Interviewer: What is the target, and where does the binder sit?

Designer: The target is an anaerobic benzoate catabolism transcriptional regulator from Pasteurellaceae. The binder, an antibody Fv, covers a short loop and the helices around it. The structures are modelled, so every effect on binding is a prediction, not a measurement.

Interviewer: Here is the target sequence: MSILVPFKKWNKENGVKDKVEINKQVGASIAKYRKALGLSQAKVAEILGLSNDAISRMERGKIGLNVERLCEFATLFQCRVSDLITDSSLQPSDQIYQLDRLLNQLDDMERKKLILLIEKMIEWKN

And the starting antibody, numbered sequentially along each chain: VH: EVQLVQSGAEVKKPGSSVKVSCKASGYTFSNYGISWVRQAPGQGLEWMGEISLKKDTIYYAQKFQGRVTITADESTSTAYMELSSLRSEDTAVYYCARNGDMMRIPLYWGQGTLVTVSS VL: NFMLTQPHSVSESPGKTVTISCTRSSGSILGLQIQWYQQRPGSAPTTVIYRNNKRLSGVPDRFSGSIDSSSNSASLTISGLKTEDEADYYCQSFDAIADVQVFGGGTKLTVL

Co-folded model of the target and the binder:
């Protein structure tokens, strides 16, 4: 059972996405964290006792997740359930996922240096 | 390089409060969370809470809810932990630790602050 | 909701290999990301291993981490043991249900 609220009515009043878009958002967050850990869908499926198809469908937002499943993902990803639901990634893109993959190859200090370089490049463009 | 430098040791009386500081350098302060962990003499590590600067949210372990206040000052890149109504069993070394990116994994530790509570 | 259990102490001779275990009380160890911290006497903890098997920058490759589903445990393995490896070692993970960081009780490594 999904813990997502009935969003069609709430969206119209509060400007948030409907249930279909919330499932896609949660699925994108799961993919983001999985990729940040360097885990394949197959490996996550093995860990959680799911089929590869189930993981793929969850990440694409084709099926919703209940609270127990969200907690399993949050524990695996070392994040809070709220991190998977509430989202700074409401604007997902392939570039964000590609950057996450690249940053996973760096330690925290190297990531900071890279981010600073990117910020300076953006400043220079203006 | 990431560095966390904590304030010096303190001796406190029961019933008082202590505020420990944790000055961060070598990274963008607002992008990472800070956990607070304590260690009583001869004991293991005990998580007290954390601040997620990116999410602007503070989390407290249930044991400390109501006695601990975690704050941060982005202009000085400094996190604070204040523990009130001190008791002798609060005698411990208090650590701050910077979490990893996106995940709640303490990775870089401060040097620790000894707080001694005695009558 | 889960605990992480470590042996109280282990000992081994210089040059040998030691393994420190960290057993999950309930639920599968495969569902966690395990960290390992080293704490030398009188010093702050330092991170040795994060996310099960990743070494933090500057950690010698003789330190490694692994997961074993059959024993439901994580292990820290230190090969080519040196006297400076004498320390307390803690495993750690996060419990999203209880919203708490869970530390093992610690293992004192003695290098004979």
């Amino acid at each position: 059972m999904s813990i997502l609220v009935p969003f069609k009515k709430w969206n119209k009043e509060n400007g948030v996405k409907d249930k279909v878009e919330i499932n896609k958002q949660v699925g994108a967050s799961i993919a983001k964290y999985r990729k940040a850990l360097g885990l394949s869908q197959a490996k996550v499926a093995e860990i959680l006792g799911l089929s590869n198809d189930a993981i793929s469908r969850m990440e694409r937002g084709k099926i919703g997740l209940n609270v127990e499943r969200l907690c399993e993902f949050a524990t695996l990803f070392q994040c809070r359930v709220s991190d998977l639901i509430t989202d700074s990634s409401l604007q997902p893109s392939d570039q964000i996922y590609q950057l996450d993959r690249l940053l996973n190859q760096l330690d925290d200090m190297e990531r900071k240096k890279l981010i600073l370089l990117i910020e300076k490049m953006i400043e220079w463009k203006n | 390089e990431v560095q966390l430098v904590q304030s010096g040791a303190e001796v406190k009386k029961p019933g008082s409060s202590v505020k420990v500081s944790c000055k961060a350098s070598g990274y963008t302060f607002s992008n990472y969370g800070i956990s607070w962990v304590r260690q009583a003499p001869g004991q293991g590590l005990e998580w007290m809470g954390e601040i997620s600067l990116k999410k602007d949210t503070i989390y407290y372990a249930q044991k400390f809810q109501g006695r601990v206040t975690i704050t941060a000052d982005e202009s000085t890149s400094t996190a604070y932990m204040e523990l009130s109504s001190l008791r002798s069993e609060d005698t411990a070394v208090y650590y701050c630790a910077r979490n990893g990116d996106m995940m709640r994994i303490p990775l870089y530790w401060g040097q620790g602050t000894l707080v001694t509570v005695s009558s | 909701n889960f605990m992480l259990t470590q042996p109280h102490s282990v000992s081994e001779s210089p040059g040998k290999t030691v393994t420190i275990s960290c057993t999950r009380s309930s639920g599968s160890i495969l569902g966690l990301q395990i960290q390992w911290y080293q704490q030398r006497p009188g010093s702050a903890p330092t991170t040795v291993i994060y996310r099960n098997n990743k070494r933090l920058s500057g950690v010698p490759d003789r330190f490694s981490g692994s997961i074993d589903s059959s024993s439901n445990s994580a292990s820290l393995t230190i090969s080519g043991l040196k006297t400076e490896d004498e320390a307390d070692y803690y495993c750690q993970s996060f419990d999203a249900i209880a919203d708490v960081q869970v530390f093992g009780g610690g293992t004192k490594l003695t290098v004979l």

Do heavy-chain M103S and light-chain D99R reduce the binder's affinity?

Designer: Yes, predicted affinity falls sharply, so the start remains our reference, the best design so far. Heavy-chain M103 rests against target A36 and L37, and light-chain D99 forms a salt bridge with target R80. The variant has no reliable pose. Lost hydrophobic contact or repulsion between the arginines could be responsible.

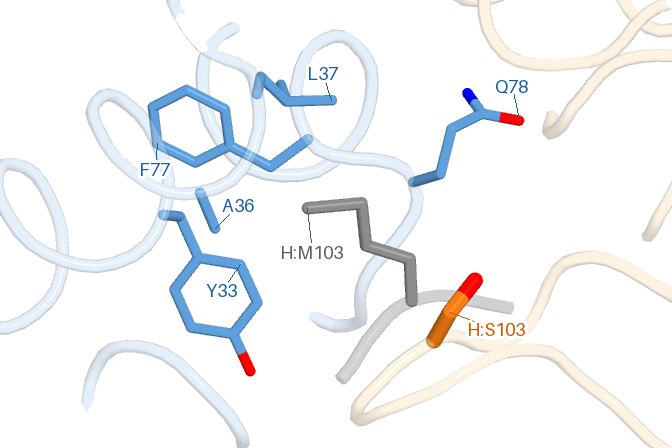
Heavy-chain M103S overlaid on the reference pose, old side chain gray and new orange, with target Y33, A36, L37, F77 and Q78 in blue. Here and below, any dashes link polar atoms that lie close in one sampled model; the text follows the consensus of the predictions, so the two can differ.

Interviewer: Do heavy-chain M102Y and light-chain Q33V reduce binding?

Designer: Yes, modelled binding is far weaker, and neither is kept. Heavy-chain M102 lies against target K32, Y33 and A36, while light-chain Q33 touches target Q78 and hydrogen-bonds to the L76 backbone. Valine's side chain cannot make that bond, and tyrosine is bulkier than methionine, but the new pose is too uncertain to assign blame.

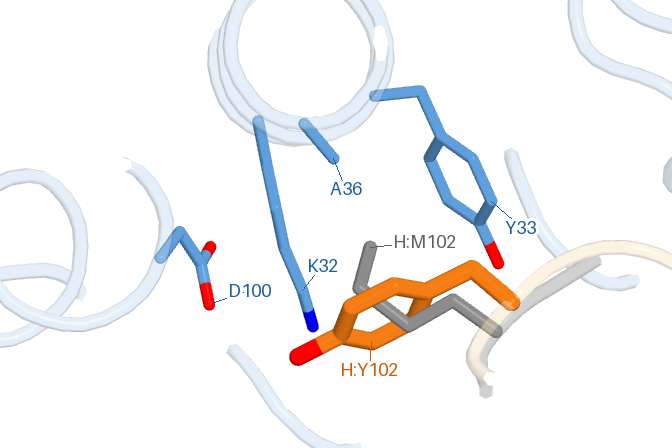
Heavy-chain M102Y on the reference pose, with target K32, Y33, A36 and D100.

Interviewer: What do light-chain F94Y and D99R do to the strength of the complex?

Designer: They are predicted to weaken it greatly, so the reference stands. Light-chain F94 lines the target loop of Q78, C79 and R80. No convincing pose emerges. Reversing the charge opposite target R80 is again a suspect, though tyrosine's added hydroxyl may contribute.

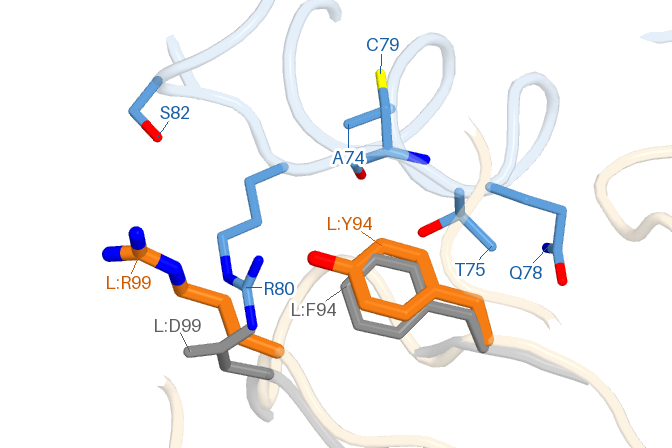
Light-chain F94Y and D99R on the reference pose, with target A74, T75, Q78, C79, R80 and S82.

Interviewer: Do heavy-chain N31K and light-chain I97V lower affinity?

Designer: No, they raise predicted affinity, and this becomes the reference. The smaller valine keeps isoleucine's contact with target C71, and heavy-chain position 31 has no consistent partner before or after this step. The contacts don't explain the gain.

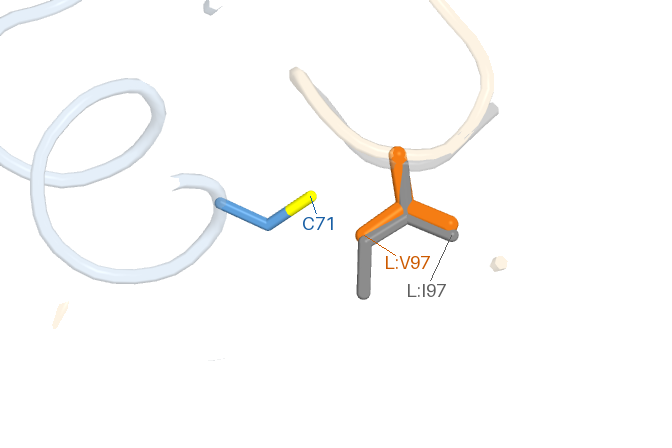
Light-chain I97V beside target C71.

Interviewer: Does light-chain D99Q reduce binding?

Designer: Yes, computed binding drops steeply, so aspartate stays. Glutamine is polar but neutral and cannot form the salt bridge to target R80, and the binder can no longer be placed reliably. Because this mutation comes alone, it suggests the negative charge matters.

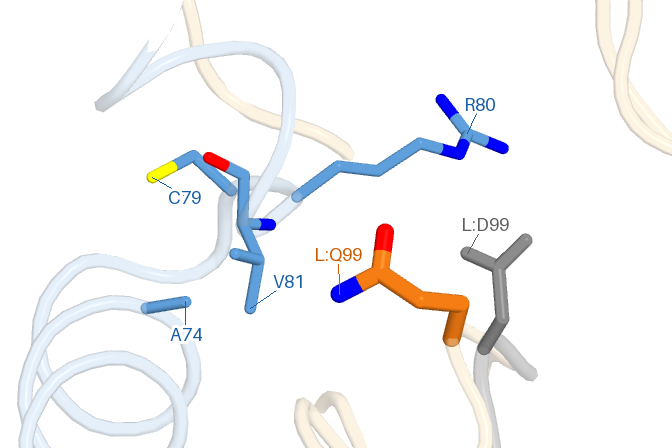
Light-chain D99Q on the reference pose, with target A74, C79, R80 and V81.

Interviewer: How do heavy-chain E50D and light-chain D99G affect the complex's strength?

Designer: They weaken it severely in the prediction, and both are dropped. In the reference, both acids form salt bridges with target R80. Aspartate has less reach than glutamate, and glycine has no side chain, so both bridges may suffer, although the resulting pose is uncertain.

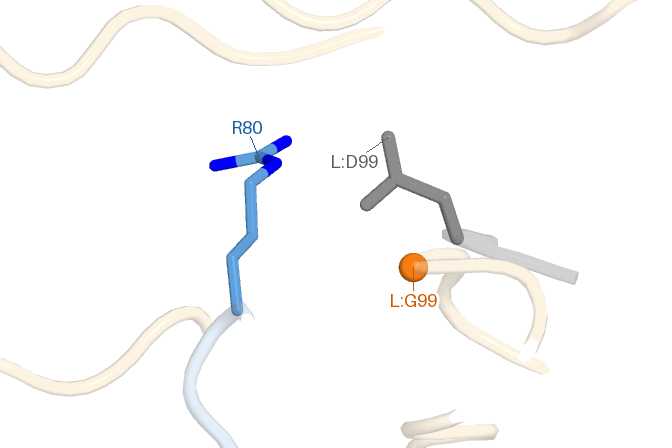
Light-chain D99G on the reference pose, with target R80.

Interviewer: Does heavy-chain R104W reduce affinity?

Designer: Yes, expected affinity is far lower, leaving the reference unchanged. This CDR-H3 arginine makes a backbone-to-backbone hydrogen bond with target Q78 and leans on target R80, despite their like charges. Tryptophan removes the charge yet yields no dependable pose, perhaps because its rings are too large.

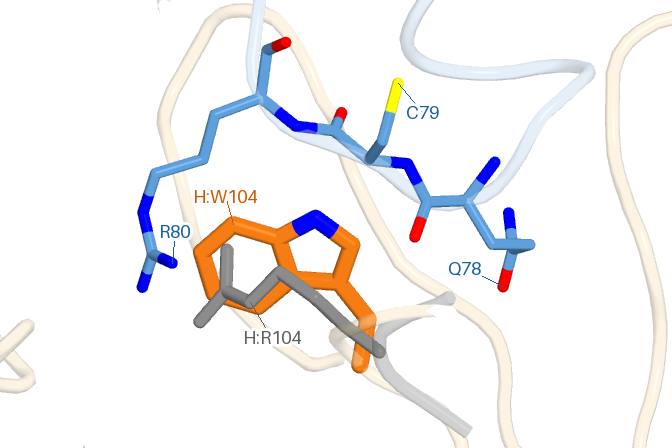
Heavy-chain R104W on the reference pose, with target Q78, C79 and R80.

Interviewer: Do heavy-chain I105Q and light-chain S93Y cost any binding?

Designer: Yes, a great deal of predicted binding, so neither carries forward. Both original residues meet target Q78, isoleucine through packing and serine through a hydrogen bond. The variant's placement is unresolved. Glutamine may offer poorer packing, or tyrosine may crowd the site.

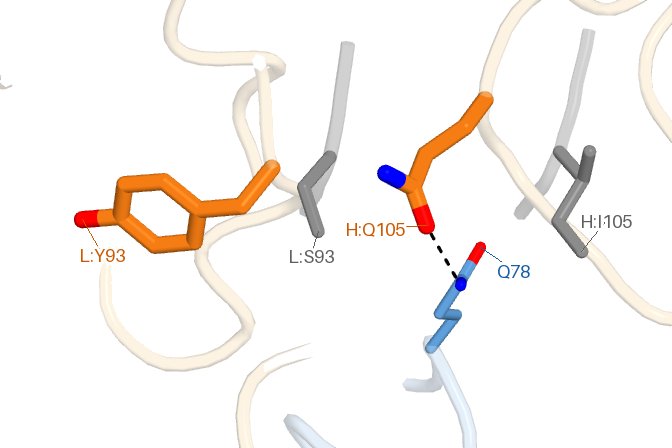
Heavy-chain I105Q and light-chain S93Y around target Q78.

Interviewer: What do heavy-chain R104H and light-chain Q33F do to the complex?

Designer: It is predicted to be much weaker, and the reference holds. Histidine puts a ring where arginine meets target R80, and phenylalanine cannot supply glutamine's hydrogen bond to the target L76 backbone. Either could matter, and there is no trustworthy pose to consult.

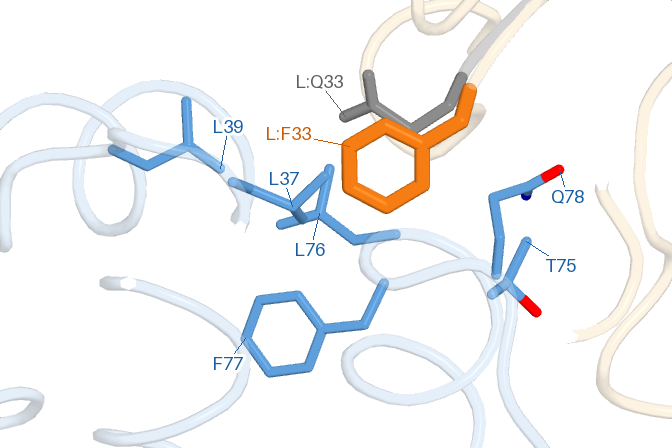
Light-chain Q33F on the reference pose, with target L37, L39, T75, L76, F77 and Q78.

Interviewer: Does heavy-chain R104V reduce affinity?

Designer: No, it raises predicted affinity greatly and gives us a new reference. Valine keeps the backbone bond to target Q78 and nestles against C79 and R80. The pose shifts, and heavy-chain M103 loses touch with target A36. Relieving repulsion probably helps, but tryptophan is neutral too, so compact shape seems important as well.

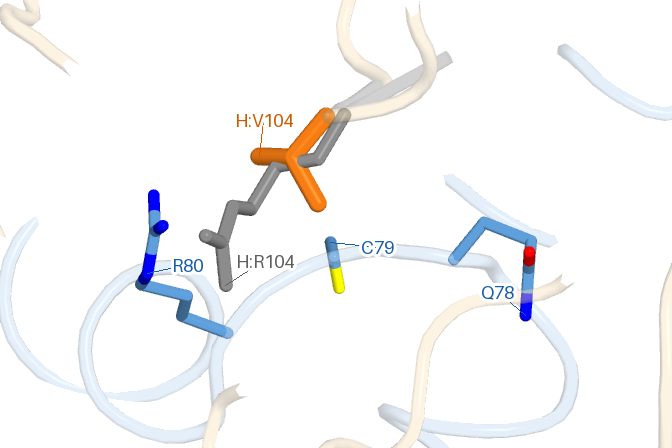
Heavy-chain R104V, with the old binder overlaid on the new pose, beside target Q78, C79 and R80.

Interviewer: Do heavy-chain E50R and light-chain S93T reduce binding?

Designer: Yes, modelled binding is far poorer, and both are discarded. Threonine preserves serine's hydrogen bond to target Q78, while arginine replaces a salt bridge with a like charge against target R80. Heavy-chain Y59 gains a hydrogen bond to that same target residue. Repulsion is the likelier cause, though this step doesn't isolate it.

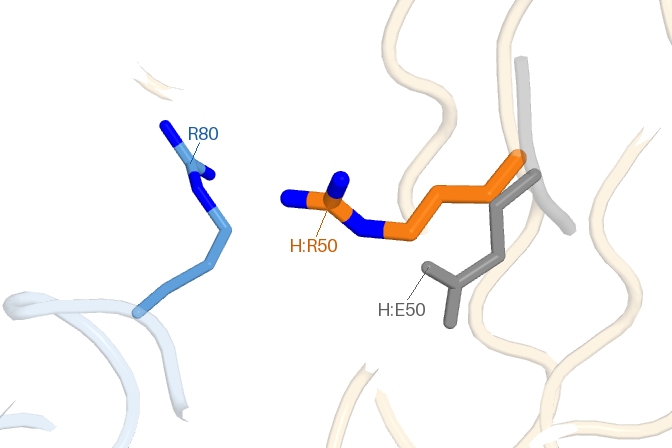
Heavy-chain E50R beside target R80.

Interviewer: What do heavy-chain K31L and V104I do to the complex's strength?

Designer: Nothing notable in the prediction, so the reference stays. Neither residue at heavy-chain 31 has a steady contact here, and isoleucine repeats valine's contacts. As the pose shifts, the heavy-chain M102 backbone gains a hydrogen bond to target Y33, and light-chain Q33 reaches target L37. A slightly larger branched side chain appears tolerated.

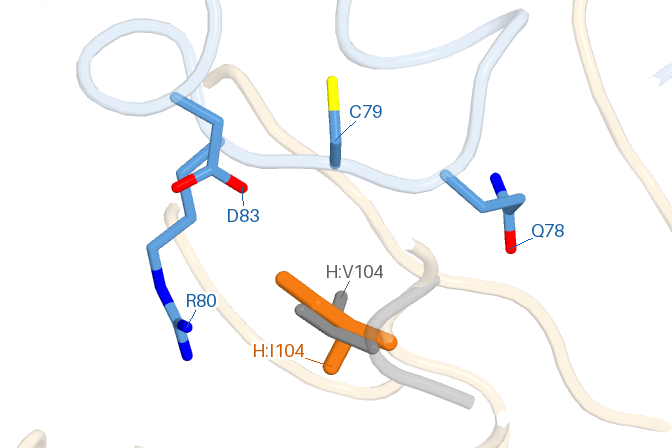
Heavy-chain V104I with target Q78, C79, R80 and D83.

Interviewer: Do heavy-chain I105V and light-chain Q101N lower affinity?

Designer: No, computed affinity rises, and both join the reference. Valine still touches target Q78, while light-chain 101 has no steady contact either way. The pose shifts, bringing light-chain Q33 against target L37 and taking heavy-chain M103 off target Q78. The antibody may sit better, but neither mutation can take sole credit.

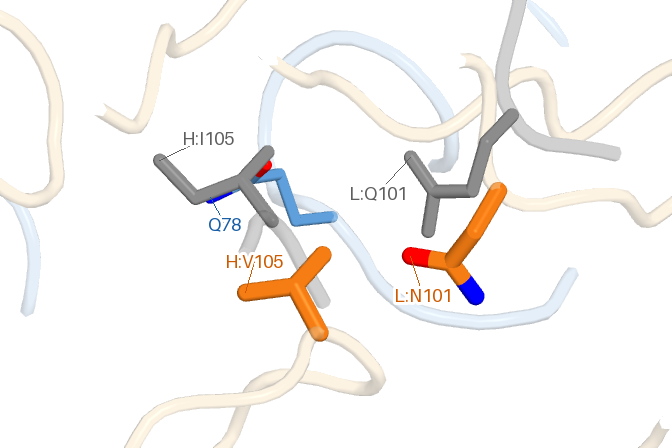
Heavy-chain I105V and light-chain Q101N with target Q78.

Interviewer: Do heavy-chain M102Y and light-chain Q35N reduce binding?

Designer: Yes, predicted binding falls, and neither is kept. Tyrosine retains methionine's contacts with target K32, Y33 and A36, and asparagine retains the hydrogen bond to target Q78. Heavy-chain M103 regains target Q78, but light-chain L30 leaves target I47. That loss may contribute, though the contacts offer no clear explanation.

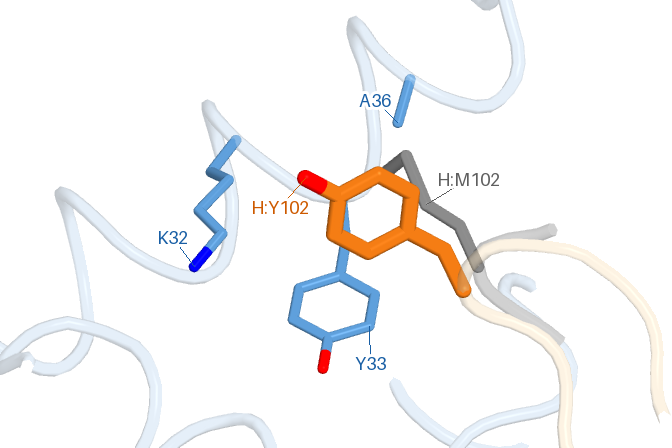
Heavy-chain M102Y, with the old binder overlaid on the new pose, beside target K32, Y33 and A36.

Interviewer: Which design is best overall?

Designer: The one carrying heavy-chain N31K, R104V and I105V with light-chain I97V and Q101N. Its predicted binding is far better than the start's, and its interface is modelled with confidence. In this model, heavy-chain K31 also touches target Y97 and hydrogen-bonds to its backbone, a contact that isn't steady in the earlier comparisons.

Its sequence is: VH: EVQLVQSGAEVKKPGSSVKVSCKASGYTFSKYGISWVRQAPGQGLEWMGEISLKKDTIYYAQKFQGRVTITADESTSTAYMELSSLRSEDTAVYYCARNGDMMVVPLYWGQGTLVTVSS VL: NFMLTQPHSVSESPGKTVTISCTRSSGSILGLQIQWYQQRPGSAPTTVIYRNNKRLSGVPDRFSGSIDSSSNSASLTISGLKTEDEADYYCQSFDAVADVNVFGGGTKLTVL

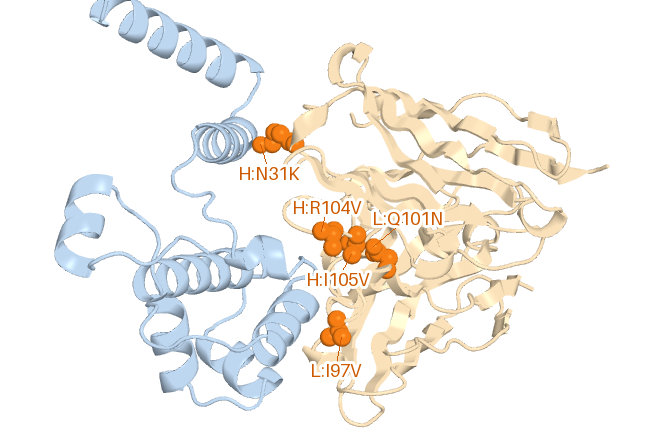
The whole final complex, target pale blue and binder pale orange, with side chains that differ from the start as orange spheres.

Interviewer: What does this target want from a binder?

Designer: The predictions favor a close fit around its loop. Target R80 pairs with acids at heavy-chain 50 and light-chain 99, with valine or isoleucine alongside at heavy-chain 104. Target Q78 takes hydrogen bonds from that residue's backbone and light-chain Q35, plus hydrophobic packing from heavy-chain V105 and light-chain F94.

On the helices, the favored design keeps light-chain G31 and Q33 bonded to the target L76 backbone, flexible heavy-chain M102 against target K32, Y33 and A36, and positive heavy-chain K55 opposite target D83.

The predictions argue against positive charge near target R80, losing the light-chain 99 acid, or a bulky ring at heavy-chain 104. New aromatics at heavy-chain 102 or light-chain 33 and 93 also look unfavorable, though that evidence comes only from paired mutations.